The target was pyridoxamine 5'-phosphate oxidase from Corynebacterium.

Target sequence: MDYTEHLSALDILRRNRLVMLTATNTDGALQAQPMAAQKITDDGTVWFFLNTDSDLAKATQHKPEVNLAVAEKGSWISFSGTATLVDDKEKIDQLWSTTVADWFPQGKEDPAVALLKFQTETAKRWDSQTNNDSQTISFNTNQ

Starting minibinder sequence: SEGHTDEELLEIIIMKMNQVDDKGGKNKPELRAAVREIYRILRRRGDEEILAELRFFAQFSSDDVAALVTN

Predicted complex (target, then binder):
């Protein structure tokens, strides 16, 4: 059961890489924005590109707790965890693509380029065809 | 651009719309023009599921930026 739920949550995320990311901005308000997941690992780590001086970068440095939400055909999954800015040249090179290059016209050496590393702690899933009962999925060693 | 899939263009246009809305964003006239160009490409390709997805995500942009991807 837990194993199947883990794979199911990650599979939905892999199929729907545009996710709604919610963070607490510096004025204390919750704000959600769509983000394109660049890499999703089996342990529930999700990587995003962003500008190091962006509103989201500032928000996660202020308060690292973040939520990712994704939906597919009447299923919704909420991923709760933490996000940290990563300035790792090797990781940036690994994840760089022609799609990302269109977001950063000055290239991957632009000092504005950063990665956001989201680490899932728990996920919660709802289905519209069943009931409001949710299933909580724990990731990695936090249990 | 024309070398990207519809899914890739969707990711690109959404991220550029975020950059237009970001308070620290730079080159906003160029970003707006790029959003308009990608939107024209997506409309010409006519994939209704992609366009519906774009309309869904545009609801989270400011009204000014969301207008770039409406008729």
């Amino acid at each position: 059961m837990d194993y199947t739920e883990h794979l199911s949550a990650l599979d939905i995320l892999r199929r729907n890489r545009l996710v709604m990311l919610t963070a607490t901005n510096t004025d204390g308000a919750l704000q959600a924005q769509p983000m394109a997941a660049q890499k999703i690992t089996d342990d529930g780590t999700v990587w995003f590109f962003l500008n190091t001086d962006s509103d989201l970068a500032k928000a996660t440095q202020h308060k690292p707790e973040v939520n990712l939400a994704v939906a597919e055909k009447g299923s919704w999954i909420s991923f709760s965890g933490t996000a940290t800015l990563v300035d790792d040249k090797e990781k940036i090179d690994q994840l760089w693509s022609t799609t990302v290059a269109d977001w950063f016209p000055q290239g991957k050496e632009d000092p504005a380029v950063a990665l956001l590393k989201f680490q899932t702690e728990t996920a919660k899933r709802w289905d519209s065809q069943t009931n409001n009962d949710s299933q909580t999925i724990s990731f990695n060693t936090n249990q | 651009s024309e070398g990207h899939t519809d899914e890739e263009l969707l990711e690109i246009i959404i991220m550029k719309m975020n950059q237009v809305d970001d308070k620290g964003g730079k080159n906003k006239p160029e970003l707006r023009a790029a959003v308009r160009e990608i939107y024209r490409i997506l409309r010409r390709r006519g994939d209704e599921e992609i366009l519906a997805e774009l309309r869904f995500f545009a609801q989270f942009s400011s009204d000014d930026v969301a207008a770039l991807v409406t008729n």

All structures, and all gains, losses and neutral effects described here, were computational estimates rather than measurements.

The first variant was H4R/A34R. Binder H4, in a loop, touched target T98 and hydrogen-bonded to D102, while A34, in the binder's second helix, made no steady contact. The predicted outcome for target engagement was an improvement. Both arginines formed salt bridges with target D102, as did binder K16, and R4 hydrogen-bonded to the T98 backbone. Positive charge around this aspartate probably helped, and the variant became the baseline.

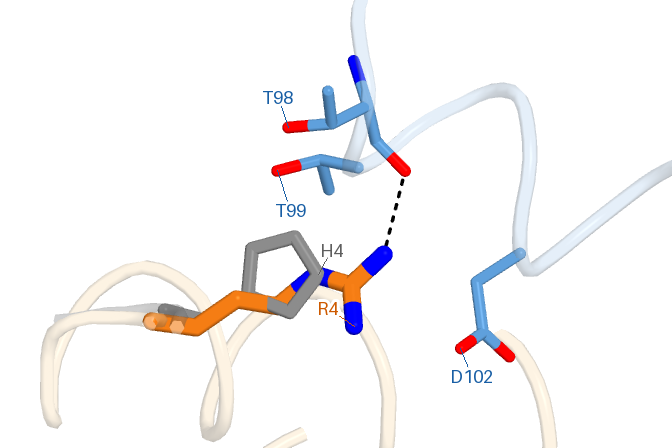
H4R beside target T98, T99 and D102, with the old side chain gray, the new one orange and target residues blue. Here and below, any dashes link polar atoms that lie close in one sampled model; the description keeps to bonds found in a majority of the models.

Consider E11Q/N18F, both in the binder's first helix. E11 formed a salt bridge with target R17 and lay against L18 and A36, while binder N18 hydrogen-bonded to the backbone of target P34. Predicted affinity fell far below the baseline. The variant could not be placed reliably on the target. Glutamine lacks the charge and phenylalanine the hydrogen-bond donor, so either loss could have been responsible.

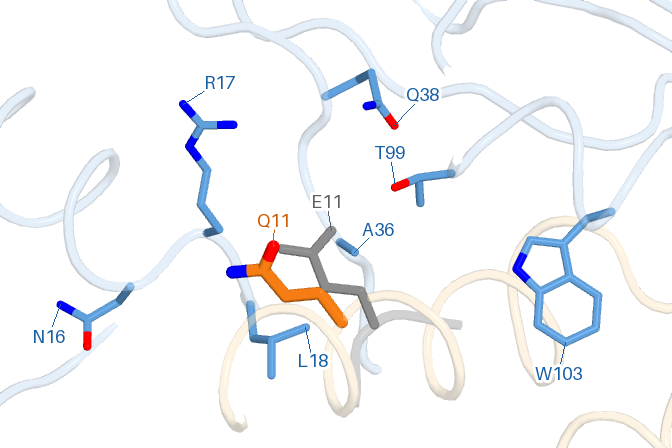
E11Q with target R17, L18, A36 and neighboring residues.

In Q19Y/F60I, binder Q19 had hydrogen-bonded to the backbone of target W103, and F60, in the third helix, had rested on target M20. Following these mutations, predicted binding was greatly reduced. Y19 touched target N51 but lost the hydrogen bond, I60 made no steady contact, and binder F57 lost target L18 and M20. The shorter isoleucine may have loosened this hydrophobic cluster.

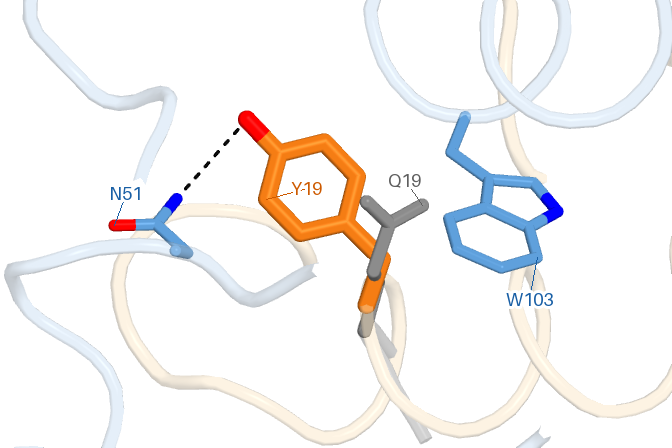
Q19Y with target N51 and W103.

I38L/S61F changed a second-helix residue and a loop residue of the binder, neither in steady contact with the target. In the calculations, the pair appeared to boost binding. F61 settled against target P34, while L38 only grazed D102. Binder M15 also reached target A36, and binder N18 and Q19 gained hydrogen bonds to Q33 and N51, respectively. Aromatic rings stack well on proline, making F61 a plausible contributor, though it was not tested alone. Both mutations joined the baseline.

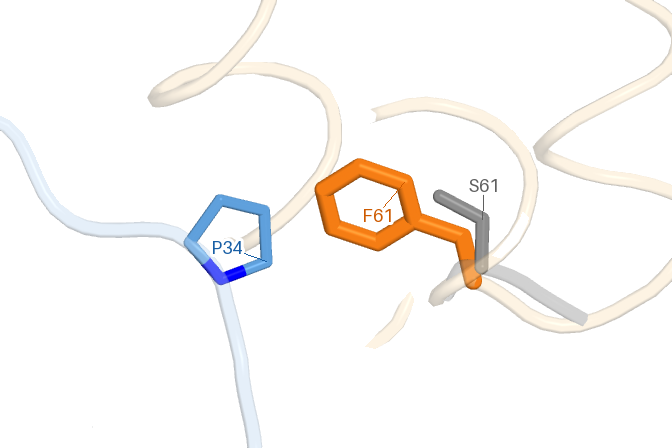
S61F with target P34.

E11R/I12P/D22K altered the binder's partner for target R17, its I12 against target T99, D102 and W103, and its loop residue D22, which touched target S54 and D55 and hydrogen-bonded to the D55 backbone. This variant was predicted to bind far less avidly than the baseline. No dependable binding arrangement emerged. R11 could repel R17 and proline could disrupt the first helix, obscuring any benefit from a lysine near D55.

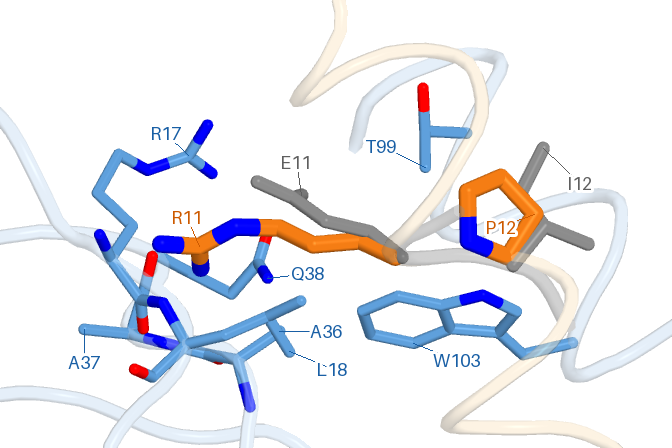
E11R and I12P laid onto the earlier design's pose, with target R17, A36, T99 and W103 among the residues drawn.

R4Q/F57V replaced a binder arginine that held target T98 and D102, and a third-helix phenylalanine that covered target L18, M20 and P34. The pair was a large predicted loss for binding. The position of the bound variant was uncertain, but valine was probably too small to cover the patch spanned by the ring.

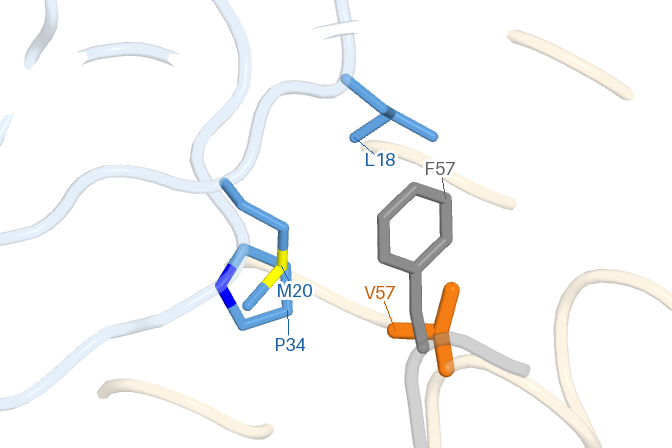
F57V with target L18, M20 and P34.

E11N/I12L/G24F changed binder E11, paired with target R17; I12, against target T99, D102 and W103; and the loop residue G24, which brushed target D55. The computed outcome was a severe loss. N11 kept only A36, L12 kept T99 and D102, and F24 touched N51. Binder Q19 gained packing against W103, but K23 stopped packing against D55. The new contacts apparently could not offset the missing salt bridge or a disturbed loop.

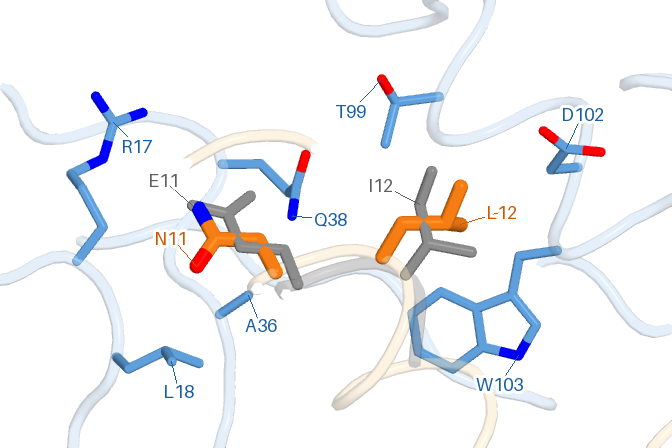
E11N and I12L with target R17, A36, T99, D102, W103 and nearby residues.

Next came E8K/E11S, in the binder's first helix, where E8 skimmed target T99 and E11 engaged R17, L18 and A36. Relative to the baseline, modelled affinity was sharply lowered. K8 still only skimmed T99, S11 scarcely reached L18 and A36, and binder R4 lost its bonds to T98 and D102. Serine was probably too short, and lacked the charge, to replace glutamate.

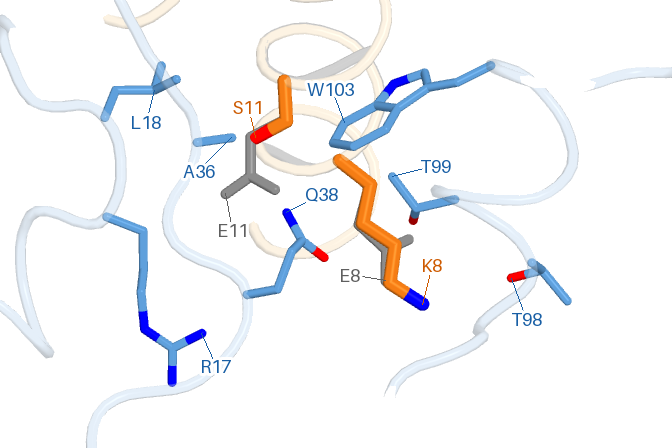
E8K and E11S with target R17, L18, A36, T99 and their neighbors.

D22P/K23F changed the binder loop beside target S54 and D55, where both old residues touched and hydrogen-bonded to D55, K23 through its own backbone. After these mutations, predicted binding was much weaker. P22 and F23 made only glancing contact with D55, and F23 also with target Q31. Binder Q19 packed against W103 but lost its bond to N51. Proline's constrained backbone may have distorted the loop.

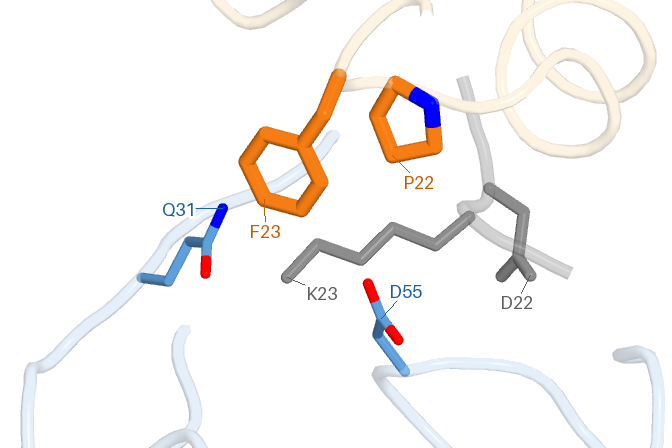
D22P and K23F with target Q31 and D55, the old binder laid onto the new pose.

E8D/D22N shortened the binder glutamate near target T99 and neutralized the aspartate that lay against S54 and close to the like-charged D55. In the model, the pair appeared to compromise binding badly. D8 gained a salt bridge with target R17, and N22 kept S54 and the bond to the D55 backbone, although binder K16 lost its side-chain contacts with D102. These changes did not readily explain so large a drop.

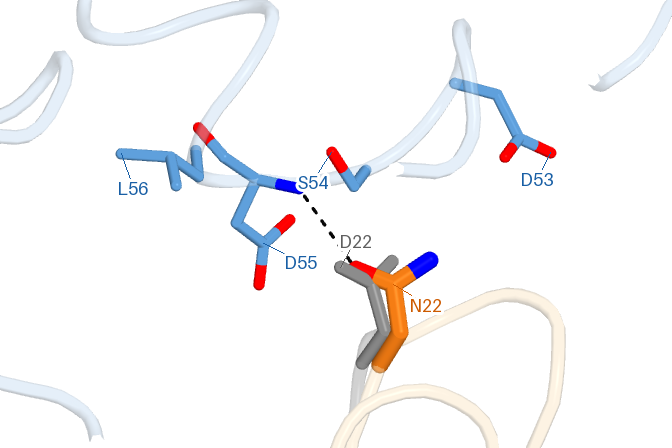
D22N with target D53, S54, D55 and L56.

K23L/F57E/F60H replaced the binder lysine against target D55 and two phenylalanines on the patch formed by target L18, M20 and P34. The variant was expected to bind much less avidly than the baseline. Its placement could not be established. Burying glutamate against nonpolar side chains is costly, and the more polar histidine may have added to the penalty.

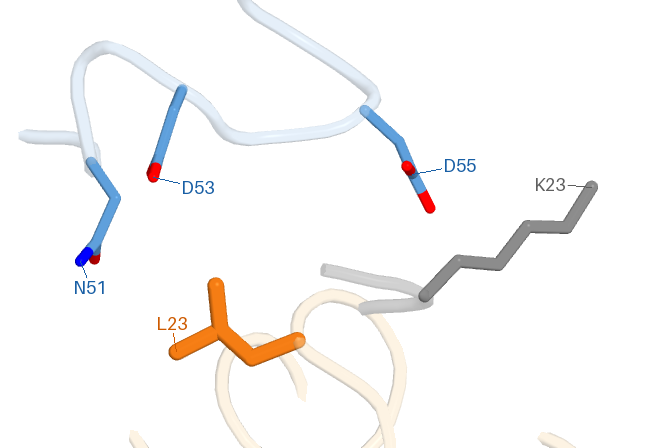
K23L laid onto the earlier design's pose, with target N51, D53 and D55.

R4S/Q19N shortened two binder residues: R4, bonded to target T98 and D102, and Q19, bonded to target N51 and the W103 backbone. The pair was a computed loss for binding. S4 made no steady contact, N19 kept only the N51 bond, and binder M15 lost target M35. Asparagine was probably too short to bridge both of glutamine's partners.

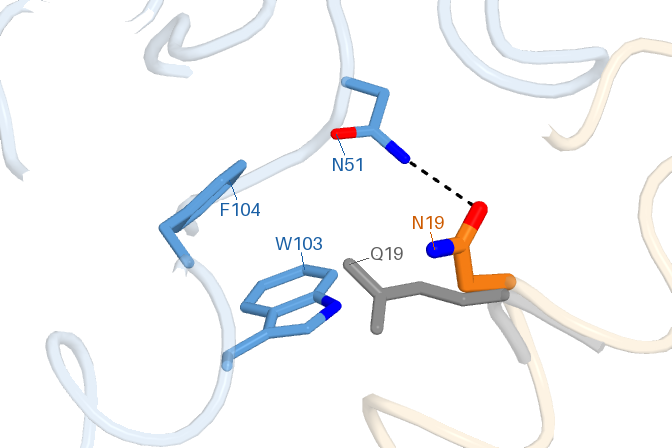
Q19N with target N51, W103 and F104.

In K16L/L31K/A66R, binder K16 had held target D102 through packing, a salt bridge and a hydrogen bond to its backbone. L31 and A66, in the binder's second and fourth helices, had no steady contacts. The predicted result was an improvement. L16 lay against target W103, K31 brushed W103 and P105, and R66 had no lasting partner. With binder R4 and R34 already serving D102, hydrophobic contact may have been more useful than another charge, although no mutation was isolated. All three entered the baseline.

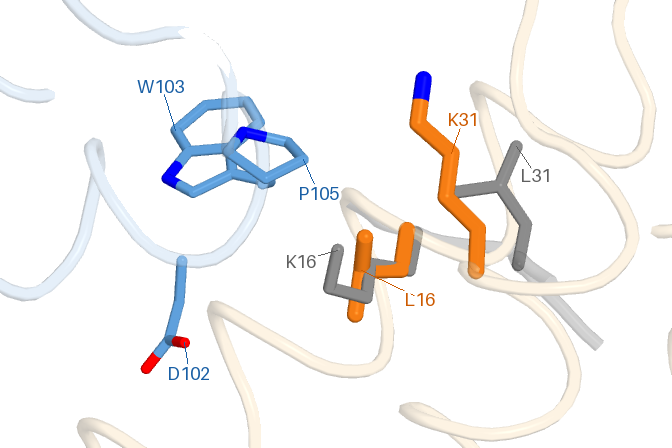
K16L and L31K with target D102, W103 and P105.

Consider E11I/F61I, which replaced the binder glutamate contacting target R17 and A36 and the phenylalanine on target P34. Predicted affinity was lower than the baseline's. I11 touched R17, L18 and W103, and binder I12 reached W103, but I61 made no steady contact and binder N18 lost its bond to Q33. This drop was milder than in the other variants at position 11, perhaps because packing partly made up for the salt bridge.

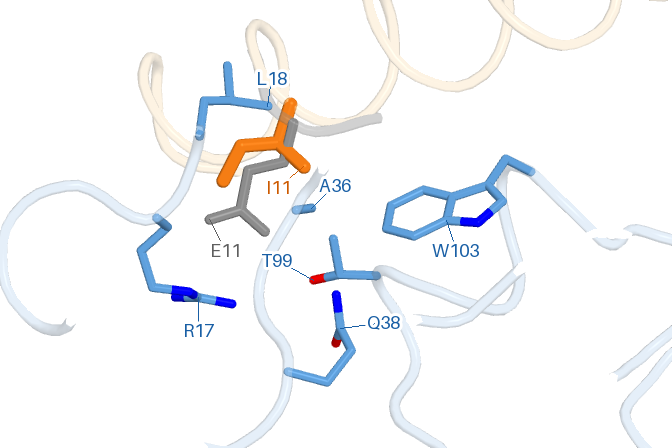
E11I with target R17, L18, A36, W103 and nearby residues.

M15T/D22T changed the binder's first-helix methionine, which reached target M35, A36 and W103, and its loop aspartate against S54 and D55. With these mutations, computed binding was greatly reduced. T15 kept only W103, T22 had no steady contact, and binder K23 let go of D55. Threonine seemed to lack the reach needed at position 15, and the loop had also lost its hold.

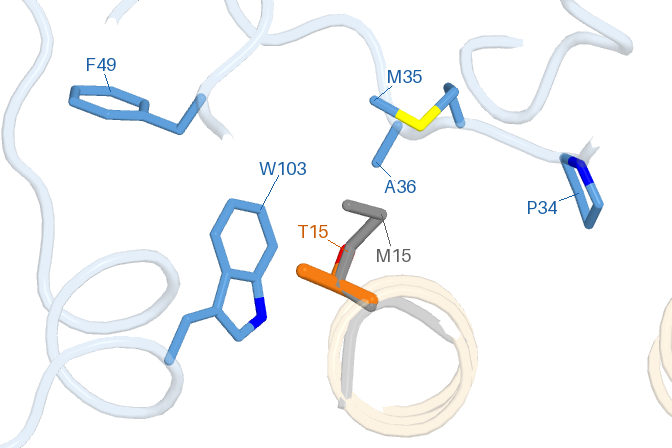
M15T with target P34, M35, A36, F49 and W103.

D22N/F57V/F61W altered binder D22 beside target S54 and D55, F57 over L18, M20 and P34, and F61 on P34. By prediction, the combination severely compromised binding. The model gave no trustworthy arrangement of the complex. D22N and F57V had each appeared in another much weaker variant, so little could be inferred about the tryptophan.

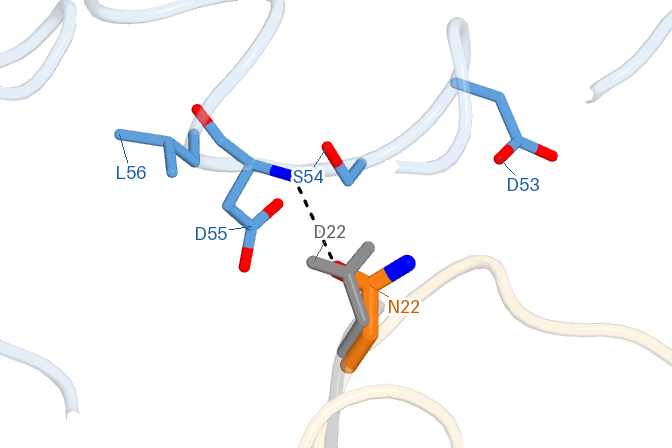
D22N with target D53, S54, D55 and L56.

R4L/F57Y replaced the binder arginine bonded to target T98 and D102 and added a hydroxyl to the ring covering L18, M20 and P34. The variant was predicted to bind about as well as the baseline, which was retained. L4 made no steady contact, but Y57 kept all three partners. Binder I12 gained target W103, K31 settled on P105, and the G25 backbone hydrogen-bonded to D53. R4 thus looked dispensable here, suggesting that valine had been the larger problem in R4Q/F57V.

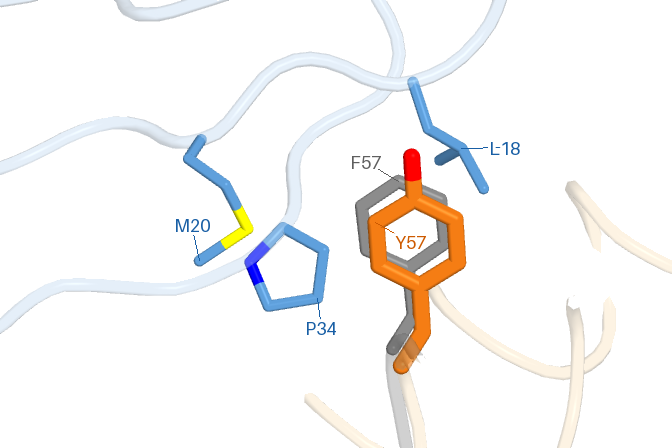
F57Y with target L18, M20 and P34.

M15Q/F56Y changed the binder methionine against target M35, A36 and W103, and a third-helix residue without steady contact. The pair was neutral for predicted binding and was not carried forward. Q15 kept A36 and W103 and hydrogen-bonded to the backbones of target A36 and F49. Y56 found no partner, while binder I12 reached W103. Unlike threonine, glutamine has roughly methionine's length, and its hydrogen bonds may have paid for burying a polar group.

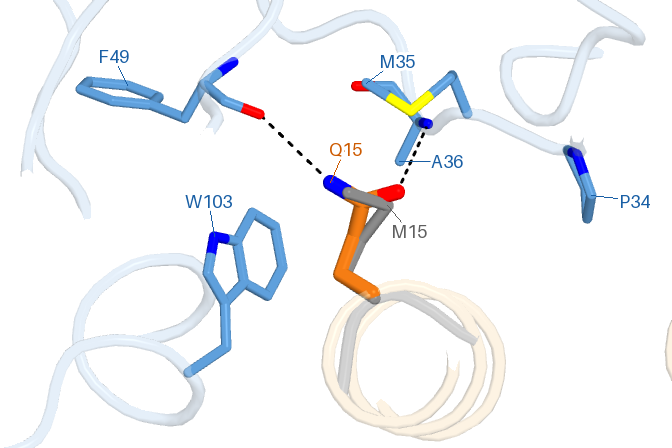
M15Q with target P34, M35, A36, F49 and W103.

L16I/F60W replaced binder L16, against target W103, and F60, against target M20 and P34. The predicted outcome was essentially no change, and the baseline stood. I16 only grazed D102 and W103, while binder I12 gained W103. W60 kept M20 and exchanged P34 for A32, suggesting room for a larger ring but no clear advantage.

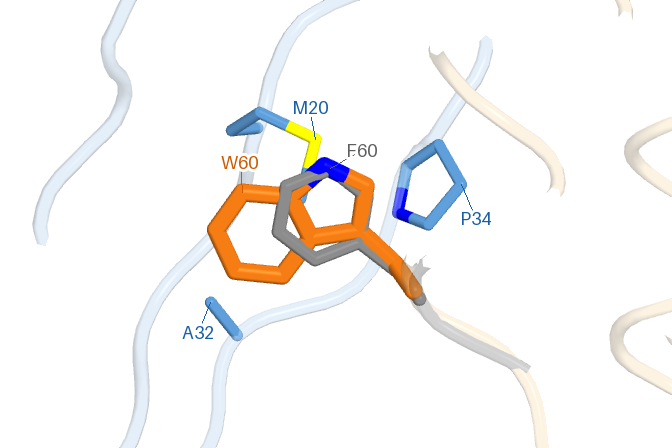
F60W with target M20, A32 and P34.

The best design overall therefore carried H4R/K16L/L31K/A34R/I38L/S61F/A66R. It was predicted to bind far better than the starting design, with a confidently modelled interface.

Final sequence: SEGRTDEELLEIIIMLMNQVDDKGGKNKPEKRARVRELYRILRRRGDEEILAELRFFAQFFSDDVRALVTN

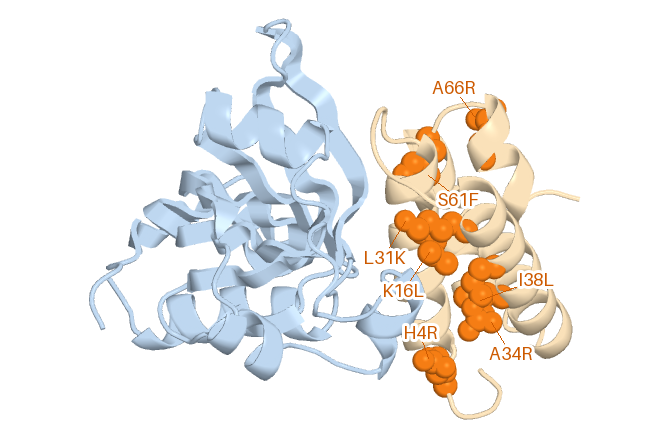
The final complex, with the target pale blue, the binder pale orange and side chains that differ from the start shown as orange spheres.

Because mutations were always combined, the preferences at individual positions remained inferences. The predictions favored covering the target's L18, M20 and P34 patch with aromatic rings at binder positions 57, 60 and 61, alongside L10 and I14. Phenylalanine served at all three, with tyrosine tolerated at 57 and tryptophan at 60. Around target W103 and A36, they favored hydrophobic residues at binder positions 12 and 16 and a long methionine or glutamine at 15. Positive charge suited target D102, although binder R4 could be spared in a design that kept R34.

Among the polar contacts, the predictions favored binder E11 opposite target R17, N18 bonding to Q33 and the P34 backbone, and Q19 bridging N51 and the W103 backbone. They also favored leaving binder D22 and K23 against target S54 and D55: despite the nearby like charge, every variant that replaced D22 was predicted to bind far more weakly. The changes to avoid were small aliphatic or charged residues in the aromatic cluster, loss of the acid at position 11, shorter side chains at 15 and 19, and proline in the first helix or the loop that follows it.